Mutating a minibinder against an Lrp/AsnC family regulator

The target is an Lrp/AsnC family transcriptional regulator from Euryarchaeota.

Target sequence: MVVAFALIVGDAGKEKKILESLKSMKEVEEAYIVYGEYDIVVKVNVEQLKDLDPFLTEKIRNIDGVQMTSTMIAL

Starting binder: SSSADAALEALFRAMFGPDIDPAEIAKNKKLSADVIAAMARMMEGEPPDTLRRMISALEALVDSDEYSEEEKDKFREAIDIFRERLQ

Co-folded model of the target and the binder:
């Protein structure tokens, strides 16, 4: 299992819709709206490191209103 | 430089391992206190030694002059959660 944090910037007013979409994904363990330079912090759990980039690019970044993501991998 | 920078480095090494890239630490020290505290709280399931290291680092952030009392309260909330886990 690989744990990572995704930090998300979204369109103004879309934060709750983005959060709901994230929480429907099995790879999303936890997600919270936050304040500062990012809008949402997501704890992601995938089987292998190679699964992380496809999940980020094909699932998270395709959510309506997601503008930018930044990722940190936990050990 | 500052004591807050050292505390953030210690926190990130506790969360992400001792071999975290210094460039990632530098990028992450610009994160808001809200983001830092949220990430820390999401790590509450970690082993006791990791939680203790995170507490020590968060306490150093609370003791620094770099954060407002409002921001420090977010760090204190994470510390409280970890201490409950350790009991």

All the structures and binding effects here are computed, and it would take experiments to confirm them.

Is the binder mutation M42N expected to keep, gain or lose binding? It likely loses binding against the parent, meaning the best design so far, here the starting one. Binder M42, in helix 3, lies against target F5, E30, Y32, V41 and K43, and its backbone hydrogen-bonds to that lysine. Asparagine is probably too short and polar to cover this stretch of sheet, though the candidate has no reliable bound structure to check. The parent stays.

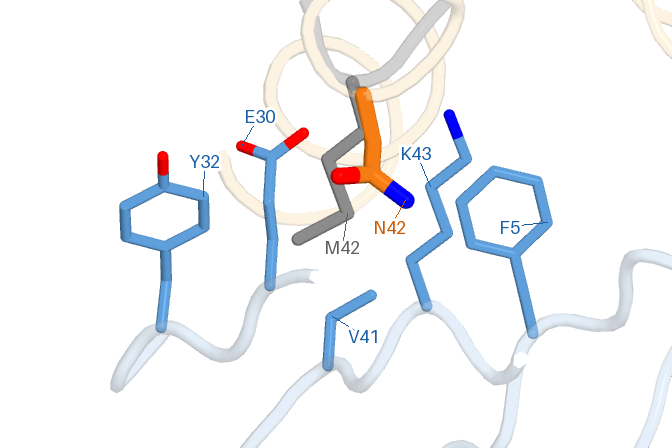
M42N overlaid on the parent's pose, with the old side chain gray, the new one orange, and target F5, E30, Y32, V41 and K43 blue. The close-ups each come from a single predicted structure, whose polar contacts are dashed; some don't hold up in repeat predictions, and the text doesn't count them.

What's the likely effect of S32E with V35A? A large predicted loss in binding. In the parent, loop residue S32 hydrogen-bonds to the backbone of target Y35, while V35 in helix 3 rests on target V34 and V41. Glutamate may disrupt the bond and alanine may leave a hollow, but the candidate's placement is uncertain and the two effects cannot be separated. Neither mutation is kept.

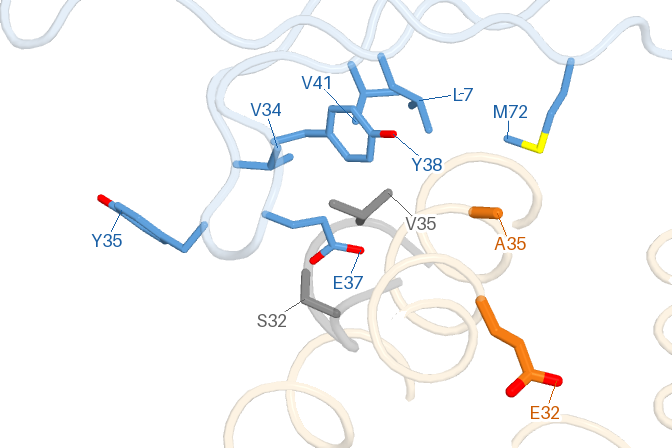
S32E and V35A on the parent's pose, near target V34, Y35, Y38 and V41.

Plainly, does M42I help or harm binding? It is predicted to harm it, so methionine stays. Isoleucine is hydrophobic too, yet no convincing complex emerges. Its branch sits next to the backbone and its reach is shorter, which suggests that the patch around target F5, Y32 and V41 needs a particular shape as well as a greasy side chain.

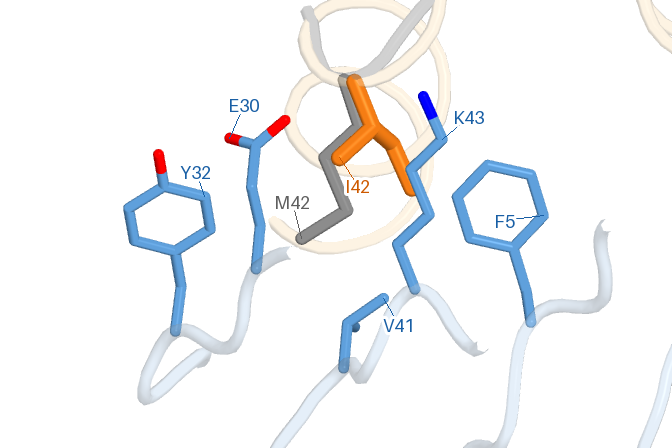
M42I on the parent's pose, among target F5, E30, Y32, V41 and K43.

Does the candidate with L31K and A38L show enhanced affinity over the parent? No, its predicted affinity is diminished, and it is set aside. Binder L31 sits in a loop against target L7 and Y38, whereas binder A38 in helix 3 only grazes target V34. Lysine could bring charge into a nonpolar contact, or leucine could crowd the interface. Without a dependable pose, either remains possible.

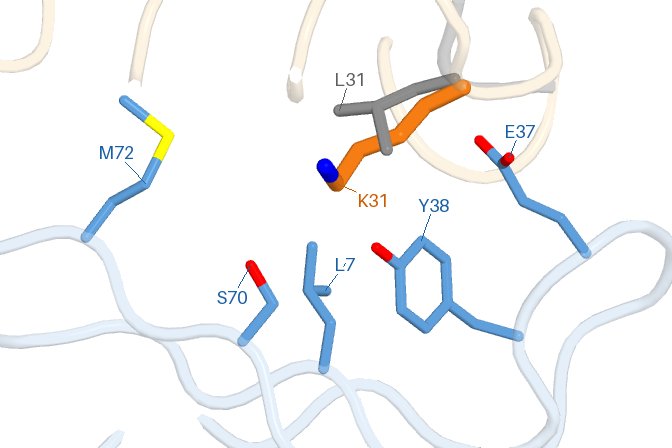
L31K with target L7, E37, Y38, S70 and M72.

After F16M, M39W and M42L, how well does this binder bind? Probably less well than before, so the parent stands. All three original residues touch target F5, and binder F16 in helix 1 and M39 in helix 3 also meet target M72. The replacements remain hydrophobic, which points toward a problem of fit, but the candidate cannot be placed reliably and no single mutation can be blamed.

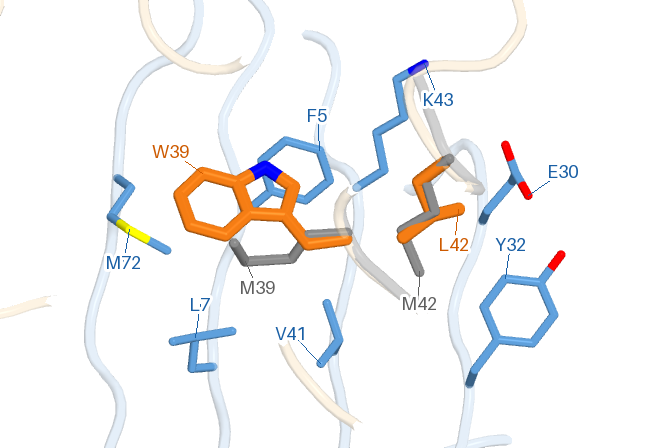
M39W and M42L on the parent's pose, near target F5, Y32, V41 and M72.

How does M39F affect recognition of the target? Predicted recognition suffers badly, and the mutation is dropped. The binder's flexible methionine lies against target F5 and M72, while the phenylalanine candidate finds no clear way to sit. A rigid ring may be too bulky here, which would also fit the earlier candidate containing M39W.

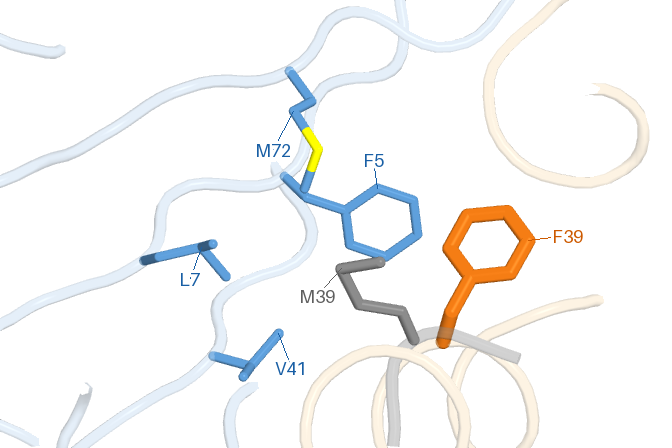
M39F on the parent's pose, beside target F5, L7, V41 and M72.

Should we expect E9D to keep, gain or lose binding? It is likely to keep it. This helix 1 position makes no lasting contact with the target as either glutamate or aspartate, and the charge is unchanged. With nothing gained, the parent stays.

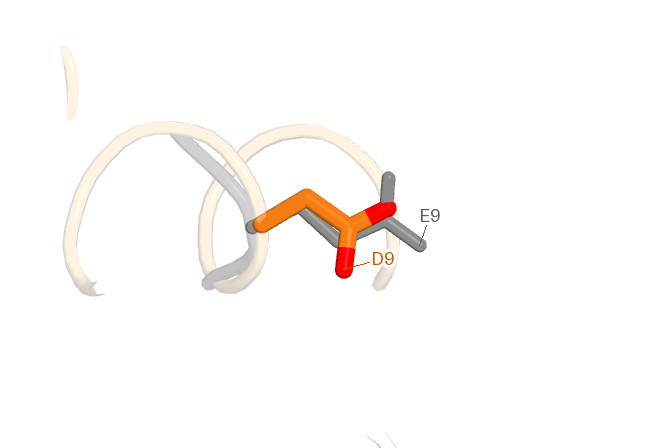
E9D, with no target residue close enough to draw.

What is the likely effect of combining F16M, E24R and S32A? Likely a large loss in binding, and none is retained. The binder gives up a ring that touches target F5, M72, I73 and A74, reverses a helix 2 charge at the edge of target M72, and loses the serine hydroxyl at its link to the target Y35 backbone. Any of these could matter, and the bound arrangement is too uncertain to say which.

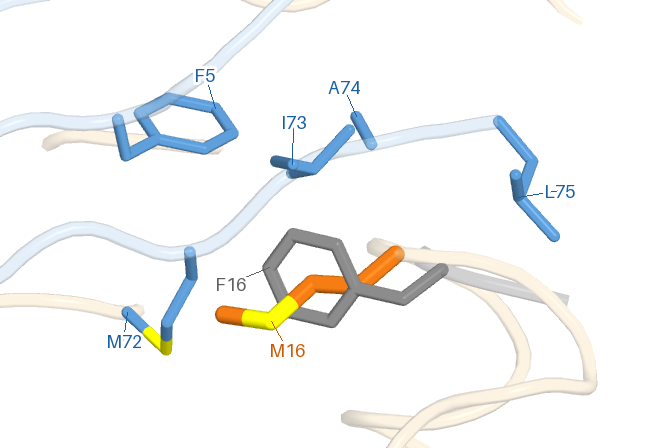
F16M on the parent's pose, with target F5, M72, I73, A74 and L75.

Do E24Q and N28A together help or harm binding? They are predicted to help greatly, and this candidate becomes the parent. Both lie in helix 2. Where binder E24 only brushes target M72, Q24 settles against it and hydrogen-bonds to the backbone of target I73. An amide can donate a hydrogen bond, which a charged carboxylate cannot. Binder A28 largely gives up the asparagine's contact with target M72, but binder F12 and K27 now reach that methionine, and K27 also bonds to the backbone of target T71. The smaller alanine may let its neighbours approach, though the credit belongs to the pair.

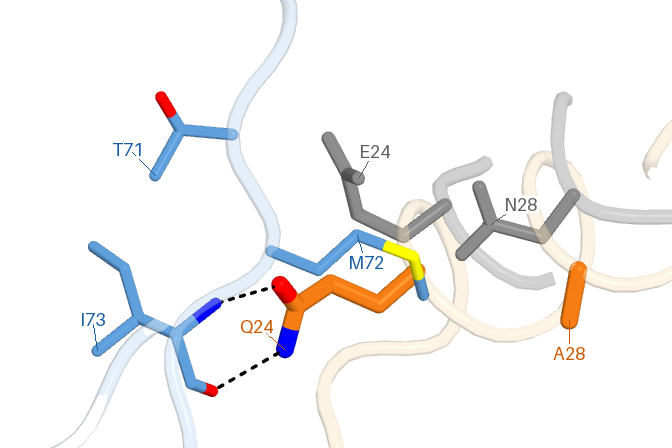
E24Q and N28A beside target T71, M72 and I73.

Does F16V enhance affinity over this new parent? No, the computed affinity is diminished, and phenylalanine stays. Valine still touches target F5, I73 and A74 but misses M72, plausibly because it is too short. A salt bridge appears elsewhere, between binder E46 and target K43, evidently without making up the difference.

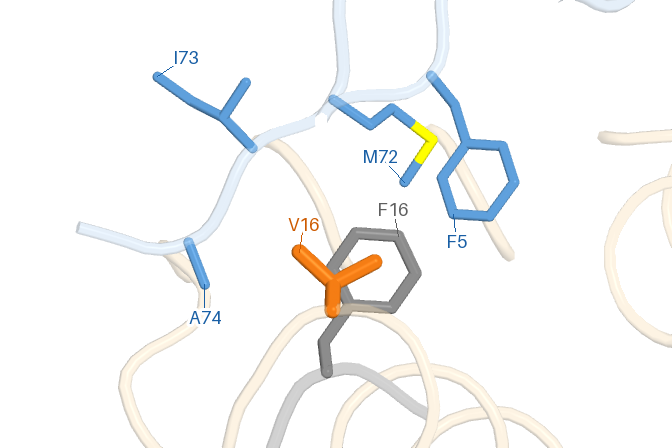
F16V with target F5, M72, I73 and A74.

How well does the binder hold on after M42V? Probably far less well than before, so the parent is unchanged. Valine still meets target F5, E30 and K43, but loses Y32, V41 and the hydrogen bond to K43. Nearby, binder L31 leaves target Y38, binder D34 leaves target V34, and binder S32 loses its bond to target Y35. New contacts form, including binder R41 on target Y32, suggesting that helix 3 shifts around the shorter residue at the preceding loop's expense.

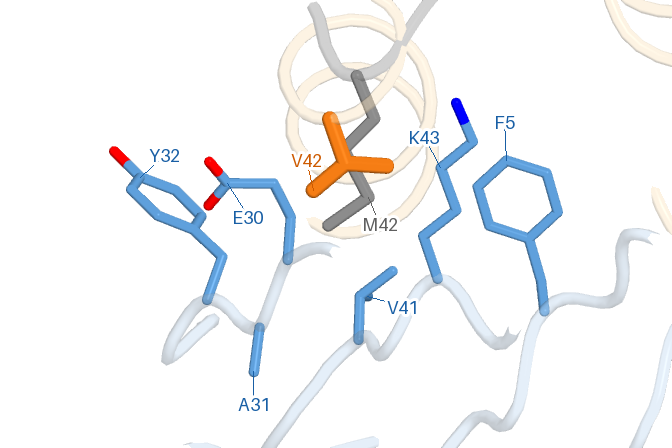
M42V among target F5, E30, Y32, V41 and K43.

What do Q24K and M39Q do to recognition? It is predicted to suffer severely, and both are discarded. Lysine replaces the amide that bonds to the target I73 backbone, and glutamine puts a polar group where methionine meets target F5. Both are plausible costs, but there is no trustworthy complex in which to examine them.

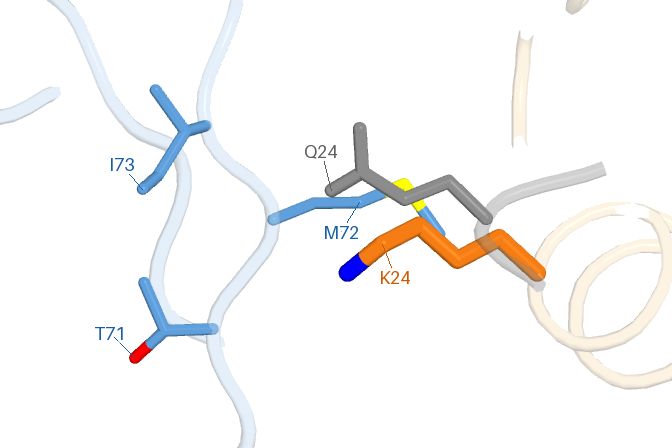
Q24K near target T71, M72 and I73.

Would a candidate carrying F16H and K27L keep, gain or lose binding? It is likely to lose a great deal, and it goes no further. Histidine gains a hydrogen bond to the target I73 backbone but lets go of target F5. Leucine still touches target M72, yet cannot make the lysine's hydrogen bonds to target S70 and the T71 backbone. These losses seem together to outweigh the new bond.

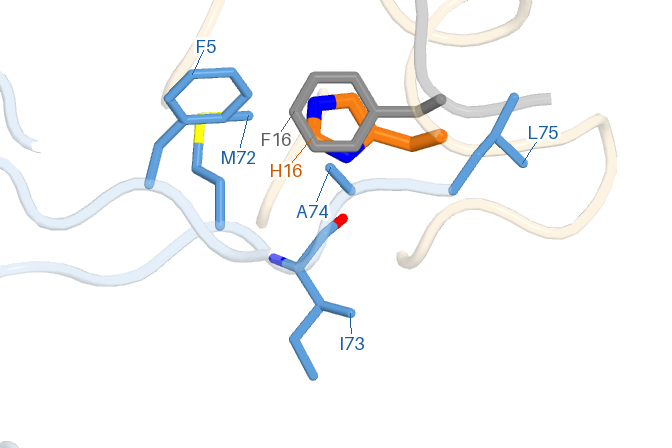
F16H with target F5, M72, I73, A74 and L75.

What's the likely effect of D19E? Likely no real change in binding, and the parent remains. This binder loop residue has no persistent target contact before or after, so a slightly longer acid has little to act on.

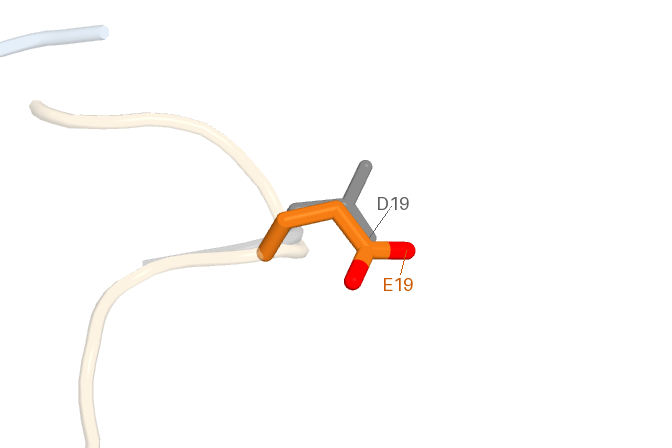
D19E, with no target residue within drawing distance.

Does M43H help or harm? It harms predicted binding and is not adopted. At this helix 3 position, methionine and histidine both lie against target F5, so the contacts alone do not explain the result. Perhaps the more polar, less flexible imidazole is a poorer partner for that ring.

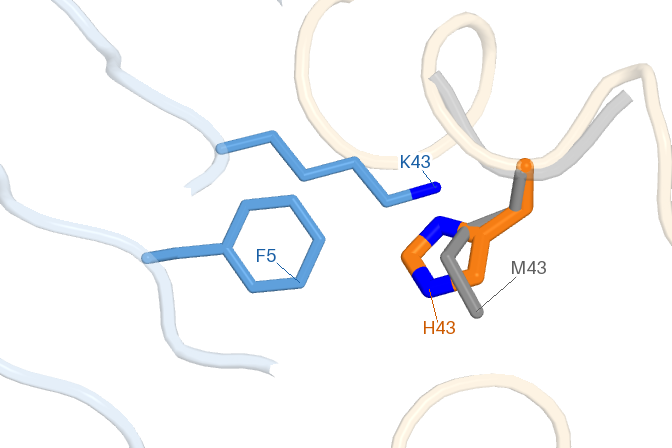
M43H beside target F5 and K43.

Is affinity enhanced by Q24M with M43S? No, it is expected to diminish, and neither is carried forward. Binder M24 preserves the contact with target M72 but lacks the hydrogen bond to the target I73 backbone, while the small S43 scarcely reaches target F5. Each mutation gives something up, and their shares of the loss are unknown.

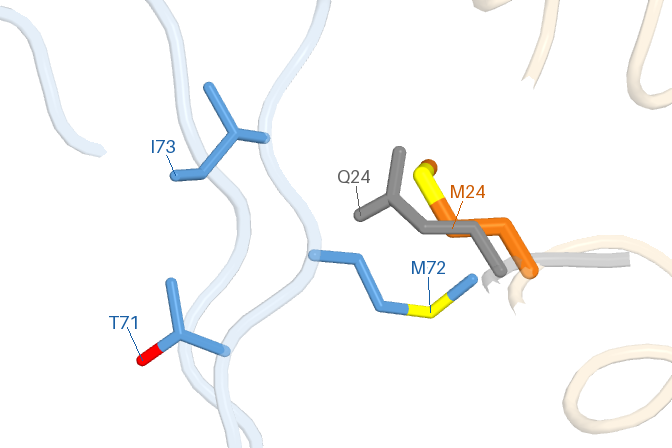
Q24M alongside target T71, M72 and I73.

After F16L, how well does this binder bind? Probably better than before, and the candidate becomes the parent. Leucine keeps target F5, M72 and A74 while giving up I73, and its backbone now hydrogen-bonds to the backbone of target L75. Recall that valine misses target M72 and histidine misses target F5. Leucine seems able to span both while letting the two main chains meet.

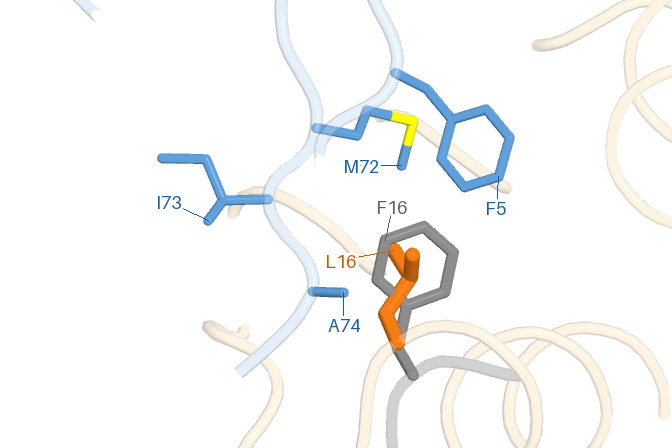
F16L with target F5, M72, I73 and A74.

How do E70K and I81V affect recognition of the target? In the prediction it looks essentially the same, so the parent is retained. Both positions are in binder helix 5, with no stable target contact in either form, which probably explains why even a charge reversal passes unnoticed.

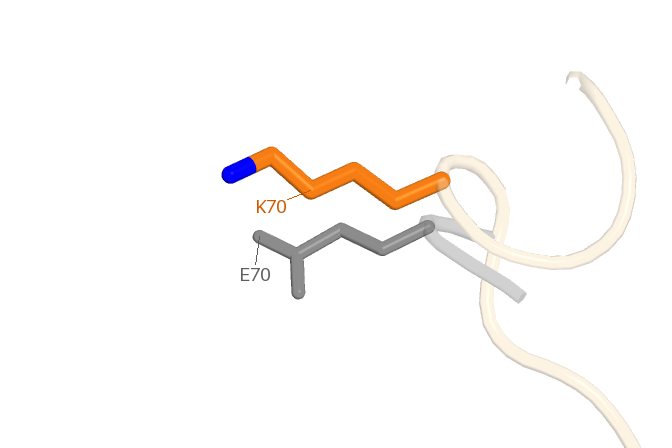
E70K, with no target residue near enough to show.

Are K27R, V35T and E44R together expected to keep, gain or lose binding? They are likely to gain it, and all three are carried forward. In the loop after helix 3, binder E44 has no steady partner, whereas R44 forms a salt bridge with target E30. Binder R27 keeps the hydrogen bonds to target S70 and the T71 backbone but leaves target M72. Binder T35 only skims target L7, V34 and Y35, where valine rests on V34. Elsewhere, binder M39 gains target V41 and binder M42 loses target A31. The new charge pair is a tempting explanation, but no candidate tests it alone.

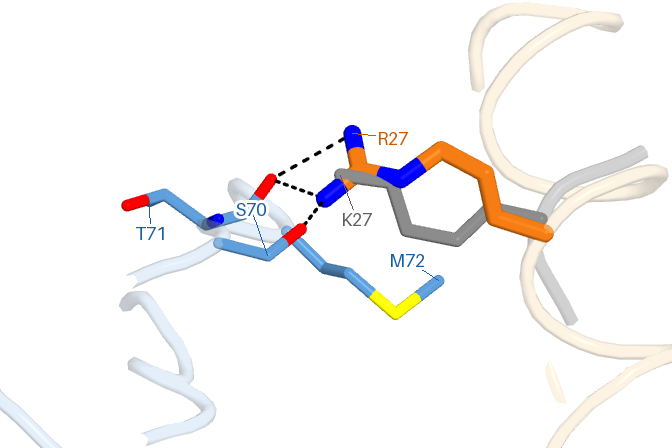
K27R beside target S70, T71 and M72.

That candidate is the best overall. It carries F16L, E24Q, K27R, N28A, V35T and E44R, has a confidently modelled interface, and is predicted to bind far better than the starting design.

Final binder: SSSADAALEALFRAMLGPDIDPAQIARAKKLSADTIAAMARMMRGEPPDTLRRMISALEALVDSDEYSEEEKDKFREAIDIFRERLQ

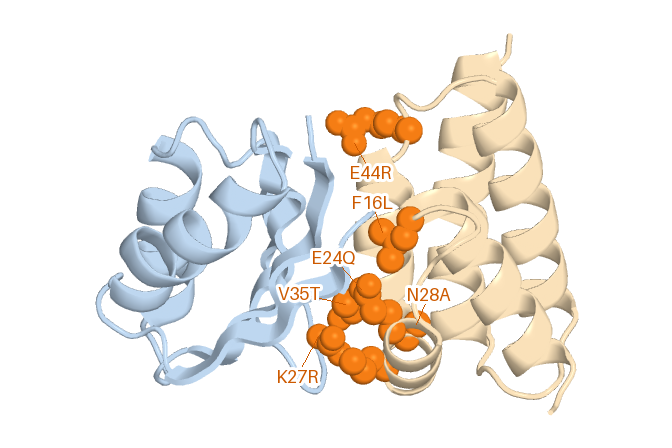
The whole final complex, with the target pale blue, the binder pale orange, and side chains that differ from the start as orange spheres.

So what does this target want from a binder? The predictions favor well-fitted hydrophobic cover for target F5, V41 and M72, supplied by binder F12, L16, M39, M42 and M43. Leucine does best among the residues tried at binder position 16, and flexible methionine is preferred at 39, 42 and 43.

Around that core, they favor hydrogen bonds, mostly to the target's backbone: binder Q24 to target I73, a long basic residue at binder position 27 to target T71 and the S70 side chain, and binder S32 and D34 to target Y35, with binder L31 resting on target Y38 nearby. A small residue at binder position 28 and an arginine at 44 facing target E30 also belong to improved designs, though each is supported only in combination.

The predictions argue against short or branched residues at binder position 42, aromatic bulk at 39, polar side chains facing target F5, and replacements that give up those hydrogen bonds. The mutations tried away from the interface make little predicted difference.